Q: How can a small helical binder cover a patch of methionines, leucines and phenylalanines while accommodating the acidic and basic side chains around it? The target is a DUF2623 family protein from Enterobacteriaceae: MKNEFARGVMDGMKSQHPQEIAAFTDYRADYKRGFILGYCHQLERRYGEMALAAWKAGILTRRYGLDQALMREFFTDFRSERLVRSFNRGYQEAAALPAPGAAA

The starting minibinder is: EIDLKEVFKRIVNEIGIDPSEKDLIEEAYDYAEEILEDMSEDDEDIEFDEEFVKFIFLYALRQAKREAEKKAA

Predicted structure:
């Protein structure tokens, strides 16, 4: 598979646990974006709630060092700001969470 | 099986992209289809629902916009 984004999406849909940031230090940004979206698709299918998936995407976006505004566009719904608000909340909450490898 | 053209048309309406940007939209369609075909070749069991296709199309649209901006600069 030549496309980094597509490769990330495929890996994210199959992942049972999001990878730690250390495991992503060697991957390009498009791979990381795809991974988040694939994982969110998996979560939405599992729980039937896209707001939960959007919230997790916000957390992972911050954890992976990706730009908040660019990733937020994937959760834009012209009928409602619910997904965007969930995404933004996850992004903010990730600042309060311990970094991977930090003391619990 | 999903009718990709019908799904793409619905997504364009949902996002509110100006129909006058038809070249940009067509480029995004072609790129999104290429990505989905590449995934299908890699995983024959993969299933595409409308929400998944939306993520792929939004990515393809962003790439098409970036290419158009490079040519205008």

A: Burying hydrophobic surface generally helps, while burying unpaired charge is costly. All structures and binding effects here are computed, not measured. Each round alters the template, the best design so far. Replaced positions belong to the binder, and the residues they contact belong to the target.

Q: The first round changes D to Q at position 49, E to N at 51, F to D at 55 and Y to H at 59. D49 and E51 sit near the target's E44, F55 touches L37, M50, F74 and F75, and Y59 meets F5, D30 and F74. What happens?

A: The variant ranks far worse, with no reliable binding arrangement. Putting aspartate into hydrophobic surroundings is a plausible cause, though nothing isolates it.

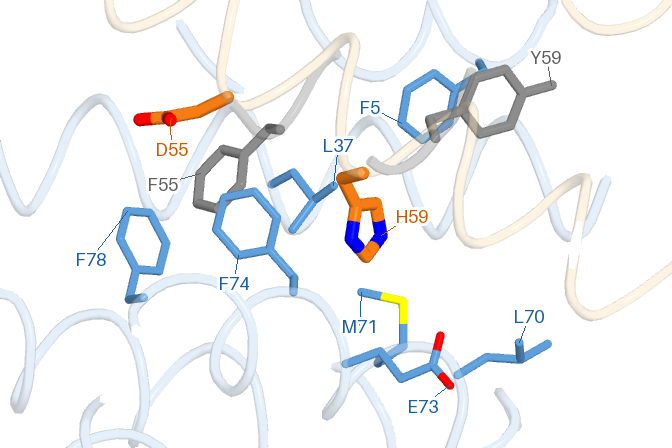
Y59H and F55D near the target's F5, L37 and F74, with old side chains gray, new ones orange and target residues blue. Throughout, dashed lines are the polar contacts of just the one model drawn; the text follows the consensus of the predictions, so the two can differ.

Q: What about E to R at position 14 and R to L at 62? E14 touches F78 near D77. R62 contacts L70 and F74 and pairs with E73, close to positively charged R33.

A: The ranking hardly moves, so the template stays. R14 hydrogen-bonds to the T76 backbone, and L62 rests against E73 and F74. Relief from charge repulsion may offset the lost salt bridge.

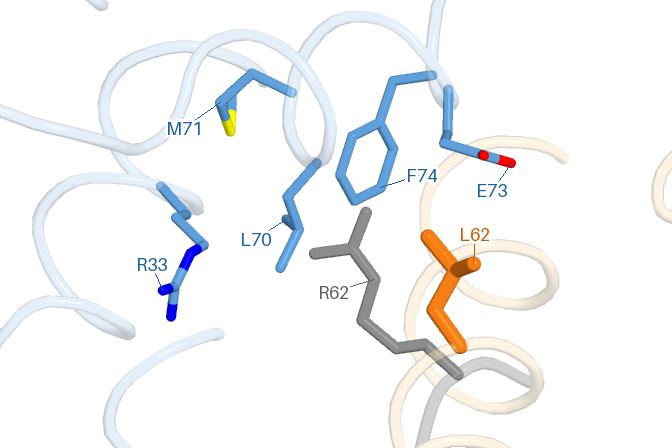
R62L with the target's R33, E73 and F74.

Q: And D to T at position 43, beside the target's M10, with F to L at 55, in the hydrophobic patch?

A: Both are predicted to be harmless together, but neither is kept. T43 still meets M10, and L55 retains L37 and F74, suggesting that an aromatic ring is optional there.

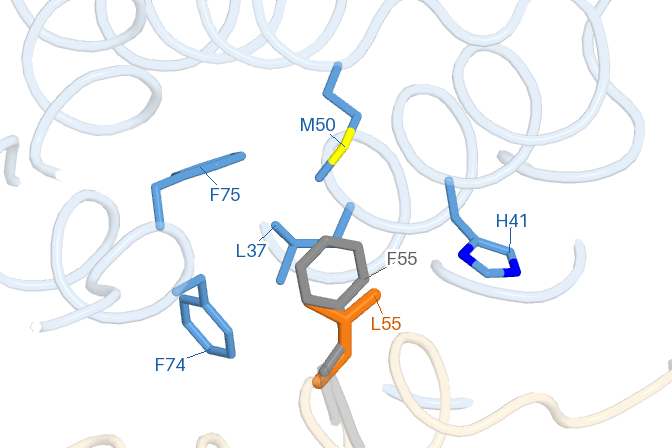
F55L with the target's L37, F74 and F75.

Q: Next come M to F at position 39, I to Y at 46, L to W at 58 and R to M at 62. M39 covers A6, V9 and M10, I46 touches M10 and M13, L58 meets F74, and R62 pairs with E73.

A: This combination is predicted to bind worse. The binder shifts, F39 loses V9, Y46 loses M13 and the E73 salt bridge disappears. The larger rings may fit poorly together.

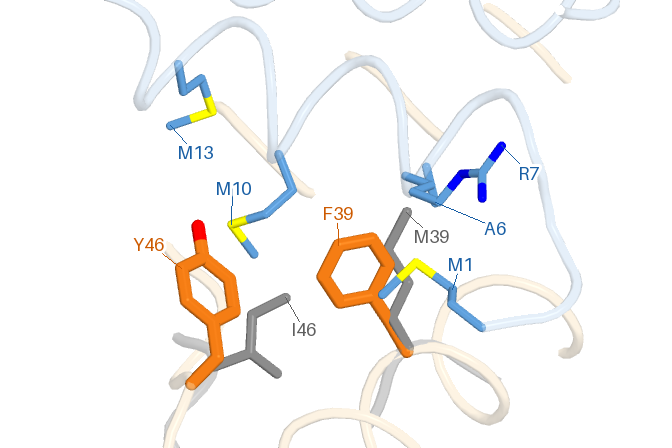
M39F and I46Y near the target's A6, M10 and M13, with the old binder overlaid on the new pose.

Q: How about D to W at position 38, L to I at 58, Y to W at 59 and R to L at 62? D38 touches M1, the others all touch F74, and Y59 hydrogen-bonds to D30.

A: It ranks about level, leaving the template in place. The binder shifts, with W38 against N3, A6 and R7, and W59 reaching L37, L70 and M71. New packing may merely compensate for lost polar bonds.

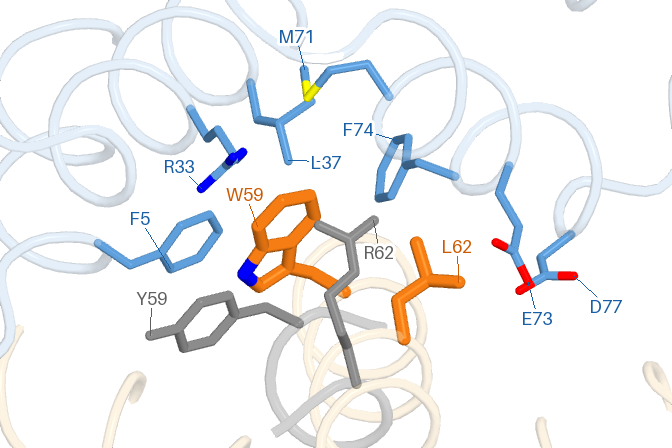
Y59W and R62L with the target's F5, L37 and F74.

Q: What of D to I at position 43, against M10, and E to M at 51, against the similarly charged E44?

A: The calculation shows no real preference, and neither is retained. I43 keeps M10 and M51 adds M50, yet removing these charges brings no evident gain.

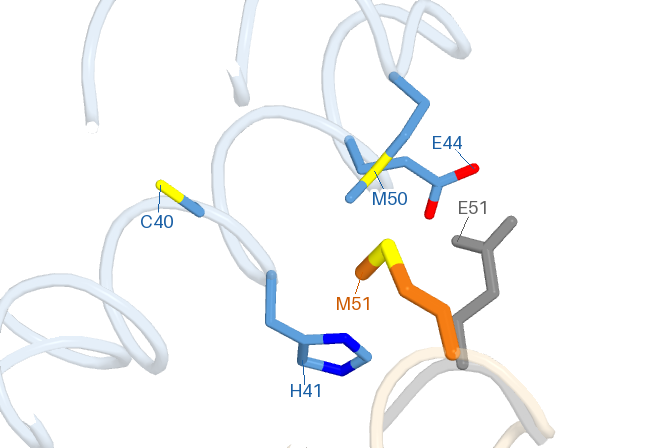
E51M with the target's E44 and M50.

Q: Suppose D becomes E at position 43, by M10, and Y becomes R at 59, between F5, D30 and F74?

A: That scores far below the template, and no dependable pose emerges. Arginine may be ill suited to an aromatic pocket near the target's R33, though E43 could contribute.

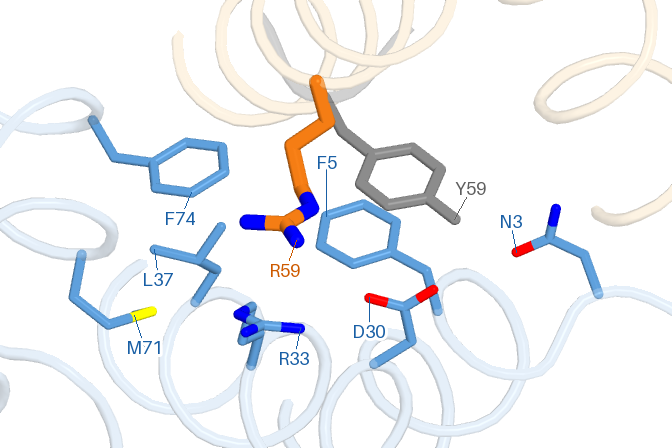
Y59R overlaid on the earlier design's pose, near the target's F5, R33 and F74.

Q: Then M to L at position 39, over A6, V9 and M10, with E to L at 51, beside E44?

A: Predicted binding is essentially unchanged, as is the template. L39 preserves those contacts and L51 reaches M50. Leucine seems an adequate substitute for methionine on this hydrophobic stretch.

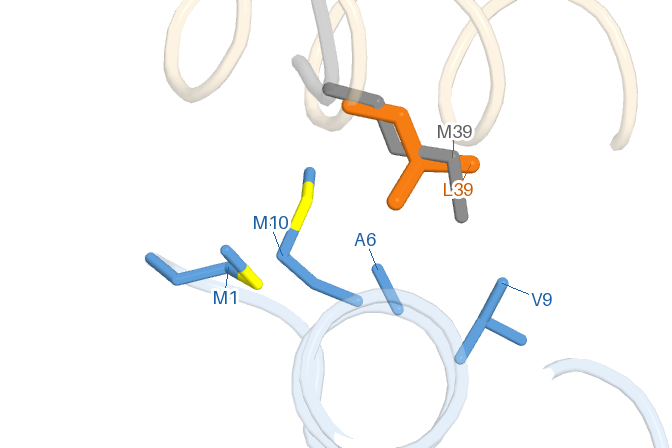
M39L with the target's A6, V9 and M10.

Q: What about E to I at position 14, on F78 near D77, and I to M at 56, which only grazes F5 and V9?

A: The pair is predicted to be neutral and is set aside. I14 keeps F78 and M56 meets F5. Repulsion from D77 apparently costs little.

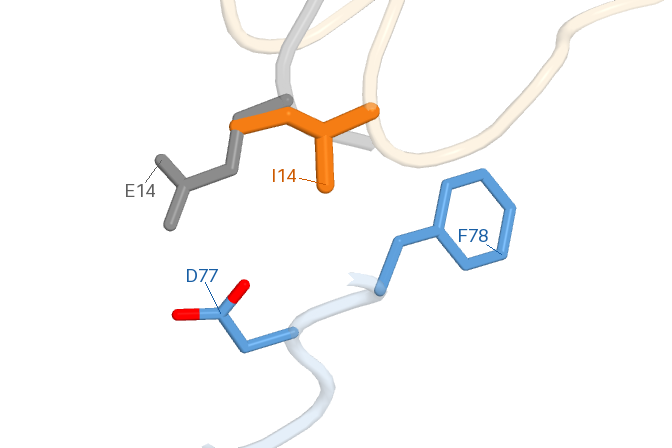
E14I with the target's D77 and F78.

Q: Now E to D at position 47, which scarcely reaches R45, and R to Q at 62, which sits between R33 and E73?

A: These are favored by the calculation and enter the template. D47 forms a salt bridge with R45. Q62 hydrogen-bonds to R33, E73 and the L70 backbone. A neutral amide plausibly suits those mixed charges, although the new salt bridge could explain the gain too.

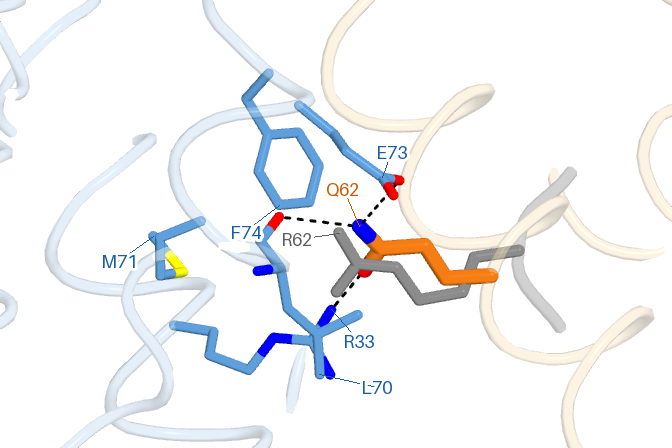
R62Q with the target's R33, L70 and E73.

Q: This round has F to L at position 52, I to T at 56, L to T at 58 and Y to H at 59. F52 touches V9, M13 and H41, I56 meets F5, L58 meets F74, and Y59 contacts F5, D30 and F74.

A: The design ranks far better and becomes the template. L52 retains M13 and H41, T56 draws back from F5, T58 meets E73 and F74, and H59 lies against F5 and F74. The binder's E51 and E14 gain hydrogen bonds to H41 and the F78 backbone. Smaller side chains may allow closer seating, but no single replacement earns the credit. H59 alone seems unlikely to explain the first round's result.

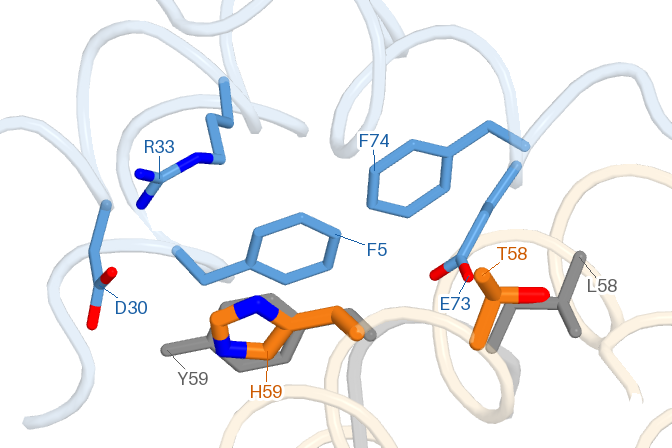
Y59H and L58T with the target's F5, E73 and F74.

Q: And D to Y at position 49, now salt-bridged to R45, with F to Y at 55, on L37, F74 and F75?

A: They are strongly disfavored. Y49 lies against H41 with no salt bridge, Y55 trades F75 for F5, and the binder shifts. Either the lost charge pair or the added hydroxyl at 55 could be responsible.

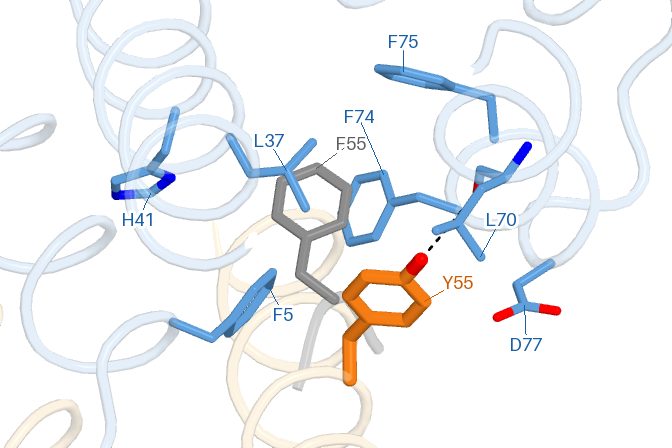
F55Y with the target's F5, L37 and F74.

Q: What follows from I to M at position 15, against E73, and Q to T at 63, in faint contact with D30?

A: The result scores above the template and replaces it. M15 only brushes E73, and T63 has no lasting target contact, so the contacts don't explain the gain.

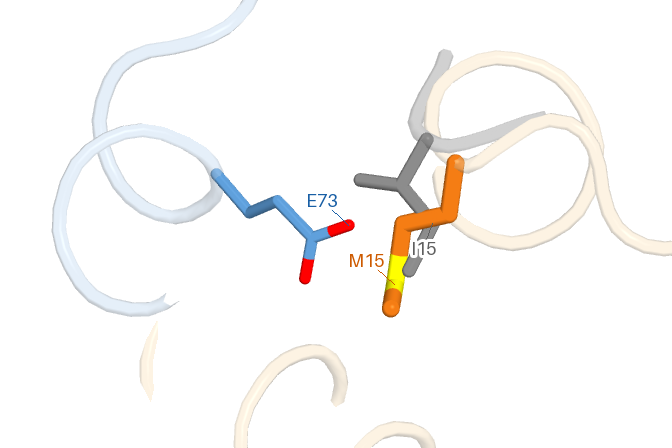
I15M with the target's E73.

Q: How about I to L at position 25, away from the target, and D to A at 38, which touches M1 and hydrogen-bonds to the K2 and N3 backbone?

A: The ranking holds steady, and neither is adopted. A38 loses those bonds while the binder's I35 gains F5 and A6, perhaps compensating.

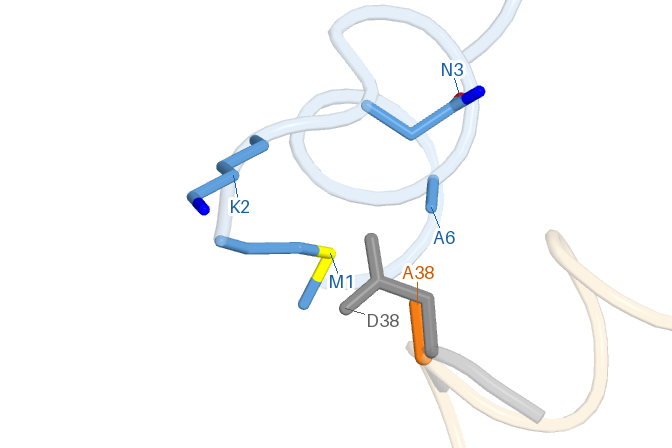
D38A with the target's M1, K2 and N3.

Q: And E to P at position 1, with no stable target contact, plus N to A at 13, just within reach of F78?

A: These are predicted to be harmless but are not carried forward. P1 stays clear and A13 settles against F78, apparently too peripheral to matter.

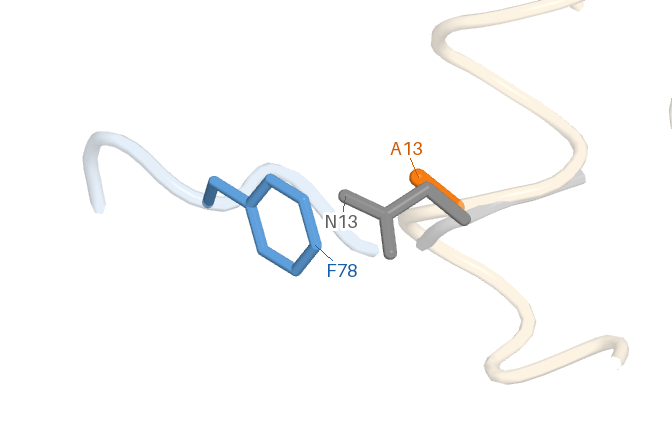
N13A with the target's F78.

Q: What about D to Y at position 38, bonded to the K2 and N3 backbone, and Q to R at 62, which contacts L70, E73 and F74?

A: This pair is predicted to be harmful. Y38 rests on A6 without the backbone bonds, and R62 pairs with E73 but loses L70 and F74. Since position 38 tolerated alanine and tryptophan in other combinations, arginine is the likelier cause.

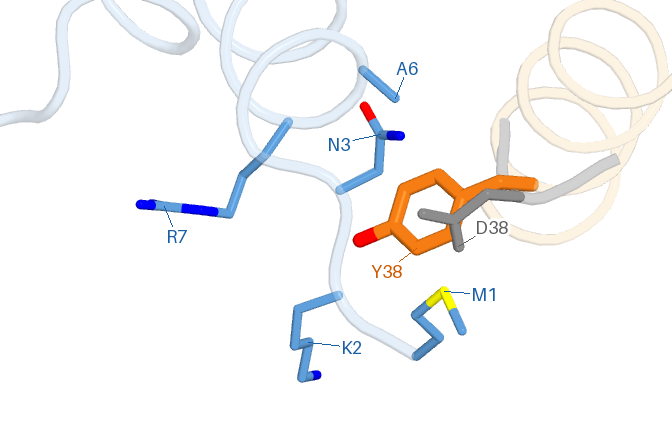
D38Y with the target's K2, N3 and A6.

Q: Then F to Y at position 55, on L37 and F74, with K to L at 65, which skims E73?

A: It ranks about the same, and the template stands. Y55 keeps both neighbors, while L65 makes no steady contact. Tyrosine appears tolerated, pointing to the loss of D49 in the earlier pairing, although that template differed slightly.

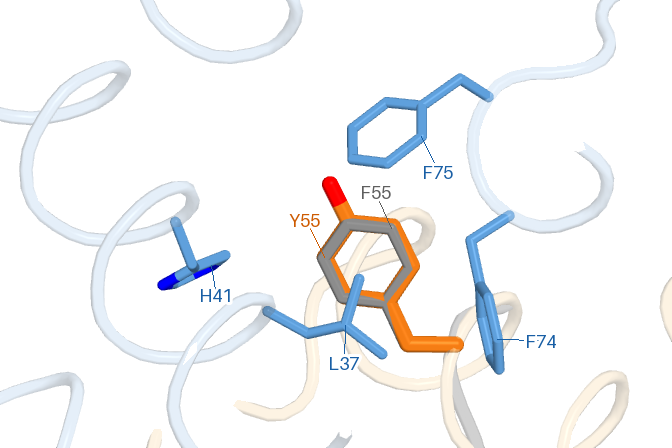
F55Y with the target's L37 and F74.

Q: Which design is best overall, and what does this target want?

A: The best ranks far better than the start and has a confidently predicted interface: EIDLKEVFKRIVNEMGIDPSEKDLIEEAYDYAEEILEDMSEDDEDIDFDEELVKFTFTHALQTAKREAEKKAA

It carries M15, D47, L52, T56, T58, H59, Q62 and T63.

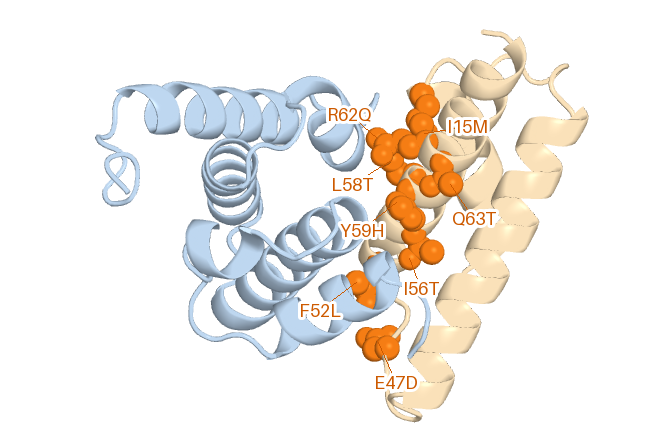
The final complex, target pale blue and binder pale orange, with side chains that differ from the start as orange spheres.

A: The predictions favor hydrophobic side chains at binder positions 39, 52 and 55, covering the target's V9, M10, M13, L37 and F74. They favor the compact set of L52, T56, T58 and H59, acidic residues at 47 and 49 facing R45, and a neutral hydrogen-bonding side chain at 62 by L70 and E73. Positions 14, 38, 43 and 51 appear more permissive. They argue against charge at 55 or 59, arginine at 62, losing the acid at 49, and enlarging 39, 46 and 58 together, though each warning rests on combined replacements.